Minibinder design against the Hpt domain-containing protein of Halomonas alkaliantarctica

An arginine stands out on a helix of the target, the Hpt domain-containing protein of Halomonas alkaliantarctica. It offers a binder both a charged tip to pair with and a long stem to lie against, and beside it runs a hydrophobic patch rich in leucine and methionine.

The target sequence, which may be one domain of the protein, is: MNTPTLSAFTMTELLDTSTLAAMRETLGEEMCRELIERFLERLNARHRRMSQSLARKDRCDLAEAAHAMKGAASTMGCIGLAGIATVLERQAHSASLETLYSHIEELTLLSEQTQRMLVQQGYICSLHA

The starting design, an 88-residue minibinder, is: MSELKIPPDPKFEVEGALEGIRPDGGNRSARVVLRHKSPNKIMVIEVDVSVDENGDVDTEAYLNNPDAEELAELLVEVVADELRKRRN

The two are predicted to dock like this:
């Protein structure tokens, strides 16, 4: 069933490279890196909020955090993360808790793979916790 | 202000840069426009960042999509930090 596909995401599944390249060309490498690093700090905090909301069975807070993540990830060019955030937002009120926990696990993998791809593509220098 | 390097990008419209304002307080300012016109996504973020002699930040921002608010906030932080570094 599962699935080497979660551990083998391609660049085009994770990143909108045209958006990221445009930002780097506009801001310069250093400022673009700082922008992406701050985005990742907020992403990690939002990921923790979503996990905590689910643990409390607070579907409303989960949906709100997923909505915010969808918007932020989409505008930053992190399309894989925007996709799973869309699923979480859409299903927060209707899916079983087991399904929502499975989506949070996928979010964790996508976050790790997205950060790894950002390093590989030269947008950041190292992984962030 | 000319040290804030915003390279030209054919996909981006470059608005006129705000000239540095030299108020009695010695403010430094920058205007940054991120406007990406691709077939699948149009993103517009304009921020006007000013940093006074005490390091305090004043900003105005325009965005064409409220979902870009977080990116705009981060952009302000990064520009303000750059302006503080260039205070010399």
């Amino acid at each position: 069933m599962n699935t080497p596909t979660l551990s083998a995401f391609t660049m085009t599944e994770l990143l909108d490279t045209s958006t990221l390249a445009a930002m780097r060309e506009t801001l310069g490498e250093e400022m673009c890196r700082e922008l992406i690093e701050r985005f990742l700090e907020r992403l990690n905090a939002r990921h923790r909020r979503m996990s905590q909301s689910l643990a409390r069975k607070d579907r409303c807070d989960l949906a709100e955090a997923a909505h915010a993540m969808k918007g932020a990830a989409s505008t930053m060019g992190c399309i894989g993360l925007a996709g799973i955030a869309t699923v979480l937002e859409r299903q927060a009120h209707s899916a079983s808790l087991e399904t929502l926990y499975s989506h949070i696990e996928e979010l964790t993998l996508l976050s790790e793979q997205t950060q790894r791809m950002l390093v590989q593509q030269g947008y950041i220098c190292s992984l962030h916790a | 202000m000319s040290e804030l390097k915003i390279p030209p990008d054919p996909k981006f419209e470059v608005e006129g840069a705000l000239e540095g304002i030299r108020p009695d307080g010695g403010n430094r300012s920058a205007r940054v426009v991120l406007r990406h016109k691709s077939p699948n996504k149009i993103m517009v973020i304009e921020v006007d960042v000013s940093v006074d002699e005490n390091g305090d930040v004043d900003t105005e921002a325009y965005l064409n999509n409220p979902d870009a608010e977080e990116l705009a906030e981060l952009l302000v932080e990064v520009v303000a930090d750059e302006l503080r570094k260039r205070r010399n």

All structures and changes in binding described here are computed, and none has been checked by measurement.

The arginine is target R42, flanked by R38 and R46. The binder's first helix meets these arginines with E70, E73, E77 and D81, while its L71, L74, L75 and V78 cover the neighbouring hydrophobic surface. Each design is made from and compared with the template, meaning the best design so far.

The first design combines V78→K and V79→I in the first helix. Binder V78 rests against target M31, E34, L35 and R38, whereas V79 only grazes M31. The variant is predicted to bind much less strongly than the template. No reliable bound arrangement emerges, so its new contacts are unknown. A charge pushed against target M31 and L35 is a plausible cause, although the effects of the two edits cannot be separated.

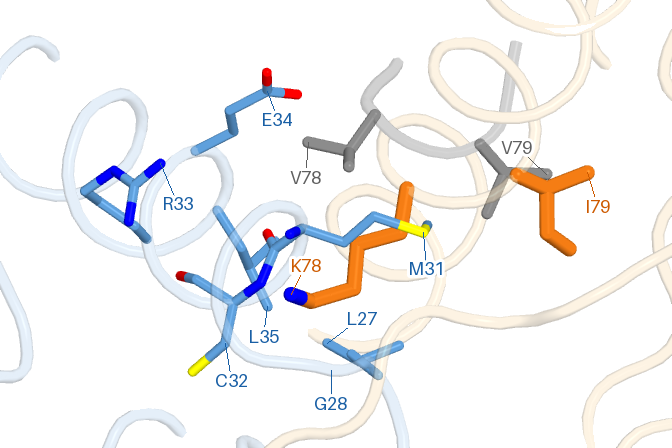
V78→K and V79→I overlaid on the template's pose, with old side chains in gray, new ones in orange, and target residues including M31, E34 and L35 in blue. In every panel, a dashed line is a polar contact in that particular model; a bond that most other predictions lack is treated as absent in the text.

The next design pairs L34→M in the second strand with L71→E in the first helix. Binder L34 touches target T26, and L71 sits among target L35, T75 and M76. The expected effect on affinity is strongly detrimental. The variant cannot be placed on the target with confidence. Burying a carboxylate in largely nonpolar surroundings is usually costly, which makes the glutamate the likelier culprit, but the methionine may contribute.

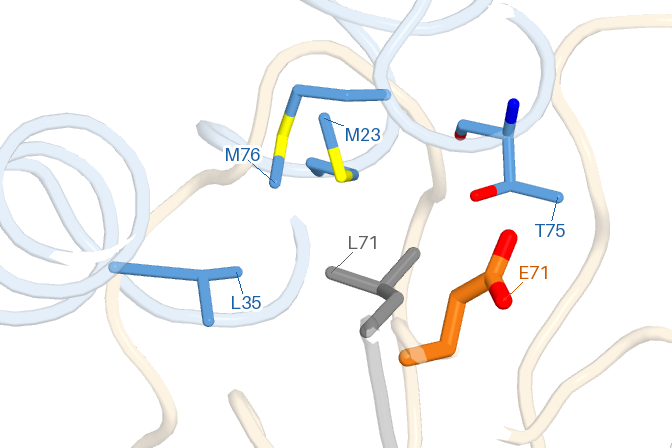
L71→E overlaid on the template's pose, with target M23, L35, T75 and M76.

L71→A, made alone, shortens the same leucine that meets target L35, T75 and M76. The predicted binding outlook is strongly negative. No dependable complex results. Alanine adds no charge and suits a helix, so the loss suggests that this position needs enough hydrophobic bulk to reach the target.

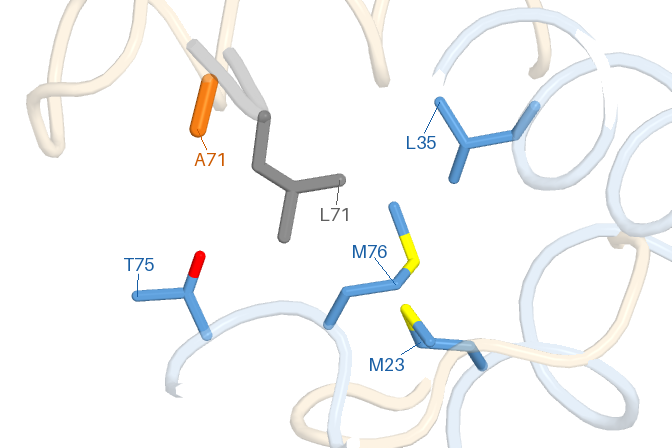
L71→A overlaid on the template's pose, with target M23, L35, T75 and M76.

E77→Y replaces a glutamate of the first helix that forms salt bridges with target R38 and R42. The computed call is much worse. Where this variant would sit is uncertain. Tyrosine can stack against an arginine but cannot balance its charge, and the missing negative charge is probably what matters.

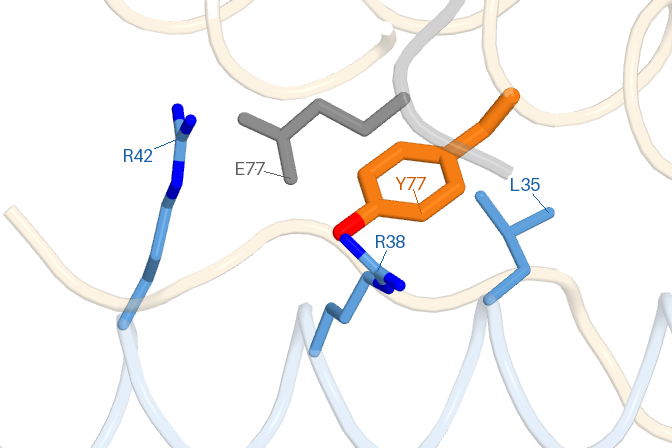
E77→Y overlaid on the template's pose, with target L35, R38 and R42.

E70→L and L75→N come together in the same helix. Binder E70 lies against target R42 and A72 and pairs with R46, while L75 contacts target L27 and L35. Modelled binding is far weaker than the template's, and there is no trustworthy placement to inspect. One edit removes an acid beside arginines and the other puts a polar amide against leucines, so either could be responsible.

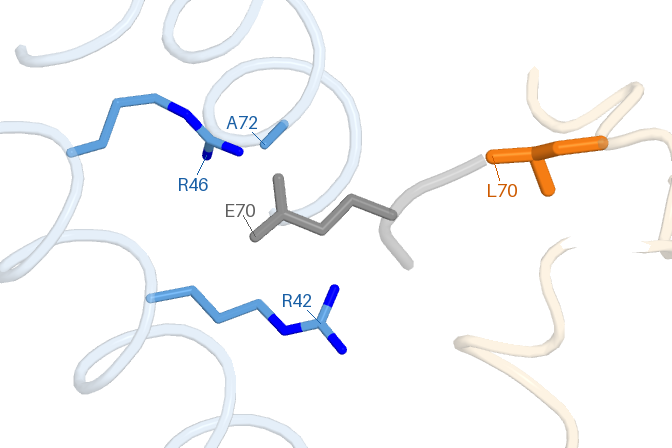
E70→L overlaid on the template's pose, with target R42, R46 and A72.

Another design joins L4→F, in the binder's N-terminal loop, with D67→E in the first helix. L4 has no lasting target contact in the template, and D67 only brushes target H67, G71, A72 and T75. The predicted effect on affinity is very harmful. The variant has no well-defined position on the target, and the faint original contacts do not explain so large a loss.

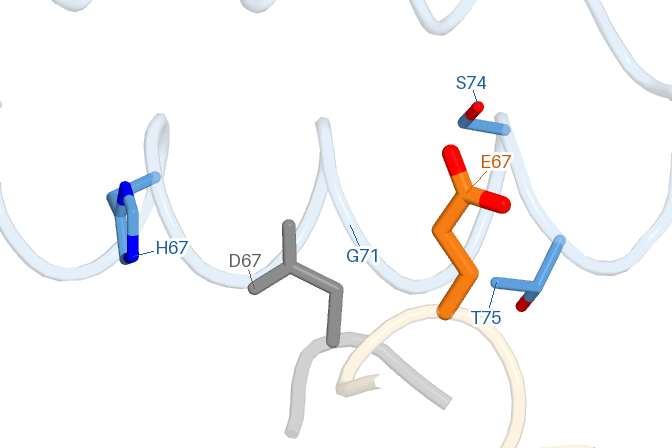
D67→E overlaid on the template's pose, with target H67, G71, S74 and T75.

L74→A trims a leucine of the first helix that nestles among target R38, F39 and R42. The computed outlook for binding is very poor. No convincing bound structure is found. The leucine probably fills the space between the aromatic ring and the arginine stems, which a methyl group would leave open.

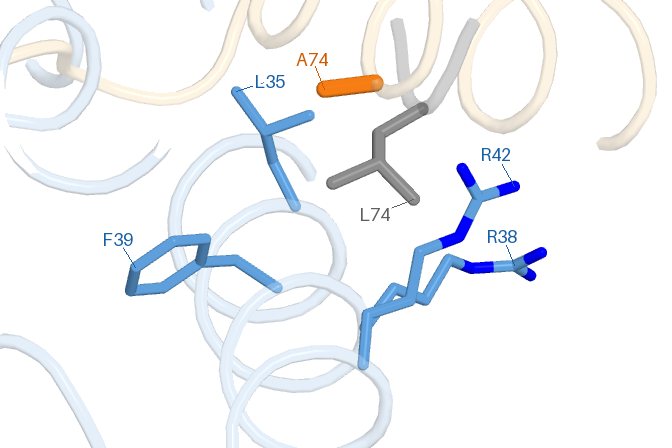
L74→A overlaid on the template's pose, with target L35, R38, F39 and R42.

A68→V enlarges a residue of the first helix that just reaches target T75. The prediction comes out far worse. New contacts cannot be assigned reliably. There may be little room for a larger side chain here, and valine's branching also suits a helix less well than alanine does.

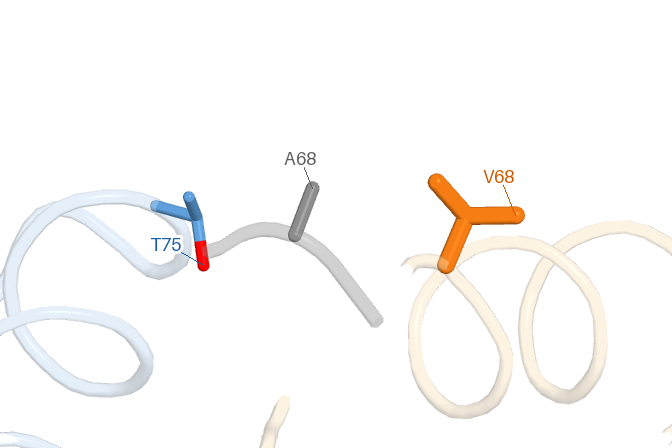
A68→V overlaid on the template's pose, with target T75.

V32→D changes a residue of the second strand that makes glancing contact with target L27. The variant is expected to bind less strongly than the template. The aspartate finds no steady partner on the target, and binder V78 loses its contact with target R38. A charge at this hydrophobic edge may disturb how the strand and helix sit together.

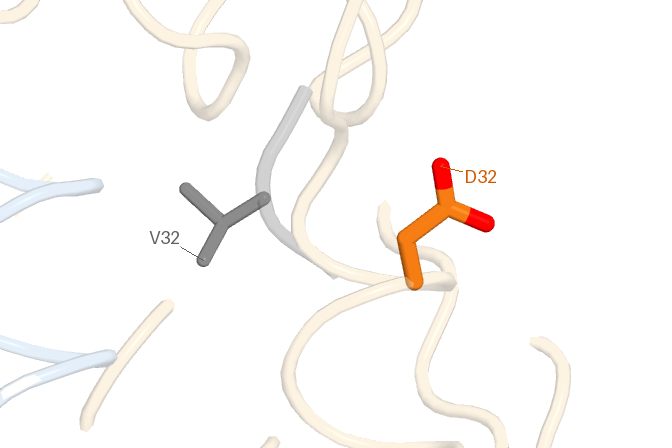
V32→D with the old binder overlaid on the new pose and no target residue close enough to be drawn.

K5→G in the N-terminal loop is combined with E77→M in the first helix. Binder K5 skims target T26, and E77 pairs with target R38 and R42. The modelled effect on affinity is severely detrimental, and the complex is left uncertain. Methionine, like tyrosine, gives up the charge at position 77, which suggests a shared cause, though glycine may also loosen the loop.

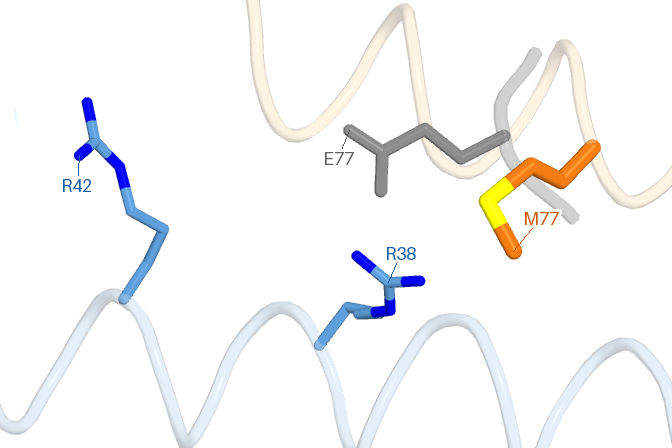
E77→M with target R38 and R42.

K5→H alters only that loop lysine, with its light touch on target T26. The binding outlook is predicted to be strongly negative. No bound position can be trusted, and the old contact is too slight to explain the result. This sensitivity at position 5 is a further reason not to blame the previous design's loss on E77→M alone.

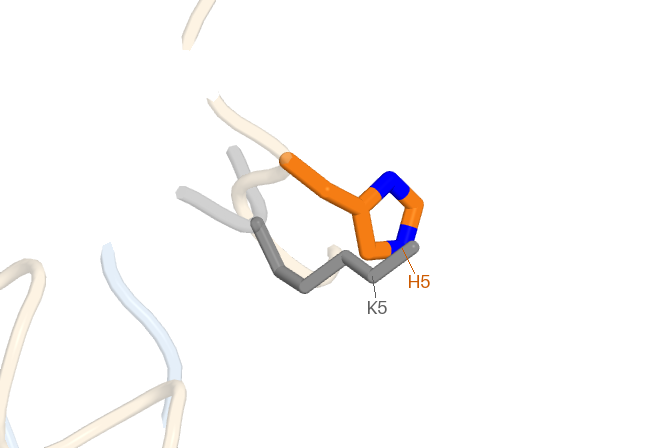
K5→H overlaid on the template's pose, with no target residue close enough to be drawn.

A68→E puts an acid in place of the helix alanine at the fringe of target T75. The computed verdict is much worse. The variant lacks a reliable placement. Valine and glutamate differ in chemistry but are both larger than alanine, so crowding is a reasonable guess for both.

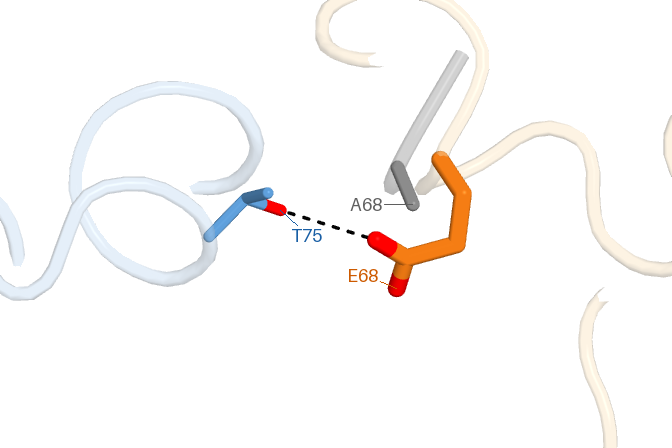
A68→E with target T75.

D9→P in the N-terminal loop comes with K85→R near the end of the first helix. Binder D9 grazes target A22, and K85 forms salt bridges with target E30 and E34. The variant is predicted to bind more strongly than the template. The binder shifts on the target, with P9 lying against target I79 and R85 pairing with E34. Binder H36 gains contact with target T75, while L71 loses target M76 and V78 loses target R38. Proline may stiffen the loop and supply a nonpolar surface, and arginine preserves a useful charge, but neither can be credited alone. Both edits are carried forward in the new template.

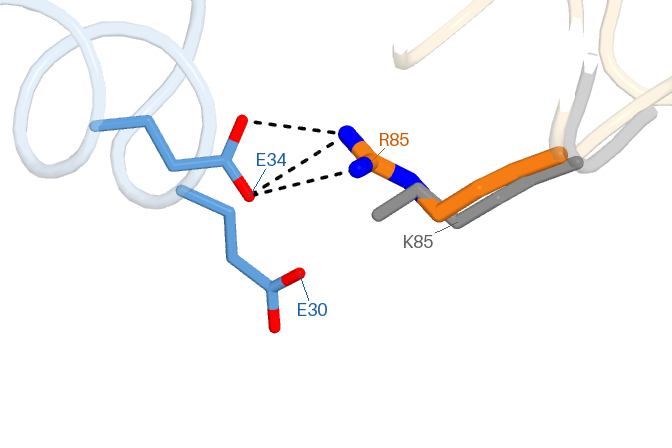
K85→R with target E30 and E34.

L71→A is now made on this template, where the leucine touches target L35 and T75. The expected effect on affinity is strongly detrimental. The alanine still meets T75 but no longer reaches L35. Together with the earlier designs at this position, that suggests the leucine is valuable for its nonpolar reach toward target L35.

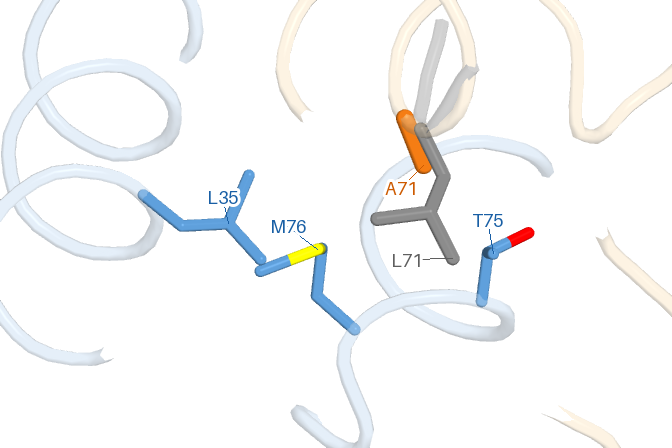
L71→A with target L35, T75 and M76.

L75→I and V79→I introduce isoleucines into the first helix. Binder L75 lies against target L27 and L35, and V79 has no persistent target contact in this template. The modelled binding outlook is very unfavorable, with no dependable structure from which to read contacts. Both positions stay hydrophobic, so shape or helix stability may be at fault. V79→I also appeared in the first design, but neither design isolates it.

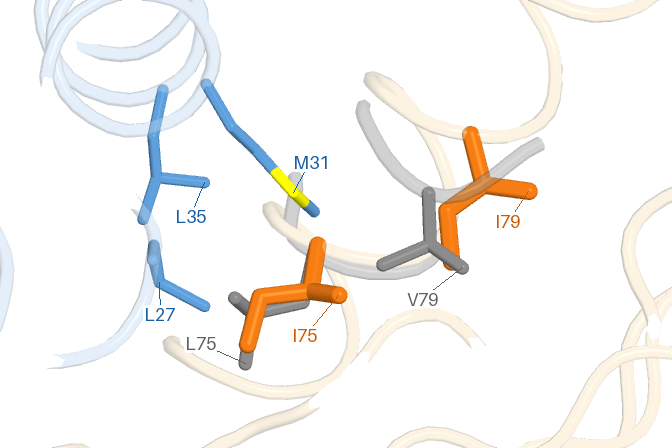
L75→I and V79→I with target L27, M31 and L35.

H36→L replaces a histidine of the second strand that rests on target T75. The computed call is much better. Leucine keeps the T75 contact, and binder L71 gains one with target M23. Binder E82 also comes close to the like charges of target E30 and E34, a cost that is apparently outweighed. Leucine is easier to bury than a polar imidazole and may let the neighbouring hydrophobic residues settle more closely. The edit joins D9→P and K85→R in the template.

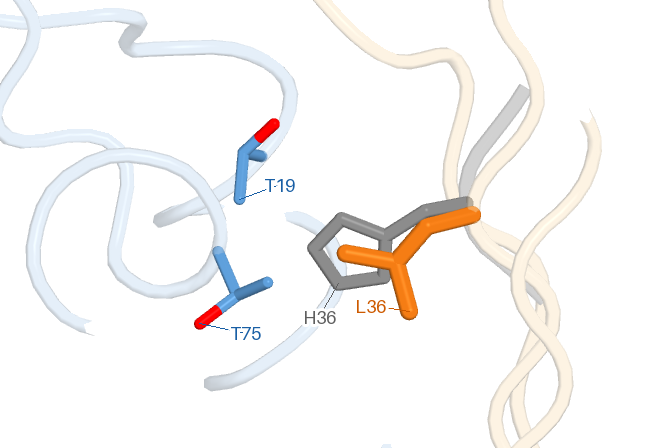
H36→L with target T19 and T75.

E19→L in the first strand is paired with P39→A in a loop. Neither original residue touches the target consistently. Predicted binding is weaker than the template's. The new residues also make no steady contact. Elsewhere, binder L34 gains target M23, R85 gains a salt bridge with target E30, and E82 is no longer close to target E34. These changes look helpful and do not explain the loss, which may instead arise within the binder's own fold.

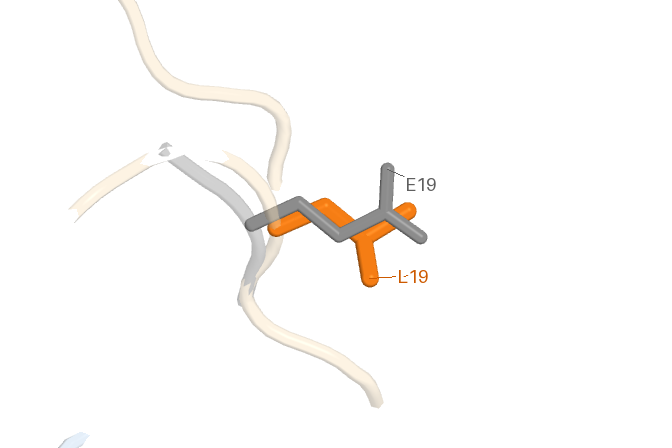
E19→L with no target residue close enough to be drawn.

The best design overall carries D9→P, H36→L and K85→R. It is predicted to bind far better than the starting design, and its interface is modelled with confidence.

Its sequence is: MSELKIPPPPKFEVEGALEGIRPDGGNRSARVVLRLKSPNKIMVIEVDVSVDENGDVDTEAYLNNPDAEELAELLVEVVADELRRRRN

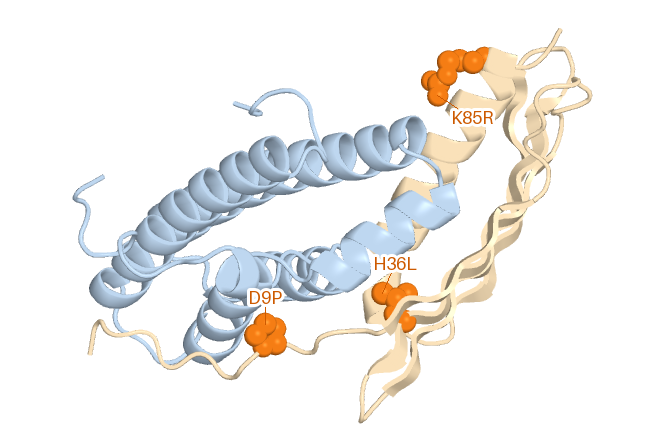
The whole final complex, with the target in pale blue, the binder in pale orange and the side chains that differ from the start as orange spheres.

The predictions favor a binder helix with a hydrophobic face bordered by acids. Leucines at binder positions 71, 74 and 75 and valine at 78 cover target M23, L27, M31, L35 and F39, with single edits giving the clearest support for L71 and L74. Binder E70, E73, E77 and D81 pair with the arginine cluster of target R38, R42 and R46, though only E77 is tested alone. A positive side chain at binder position 85 meets target E34.

Beside the helix, the predictions favor leucine over histidine at binder position 36, against target T75. In the best design the N-terminal loop extends the interface, with binder L4, I6 and P9 lying along the target surface around I79, G83, I84 and V87. Proline at 9 and arginine at 85 are supported only as a pair.

The predictions argue against shortening binder L71 or L74, removing the charge of E77, enlarging A68 or placing an acid at position 32. Less directly, they disfavor polar or charged side chains on the helix's hydrophobic face. Even a lightly contacting residue such as binder K5 should not be assumed free to change.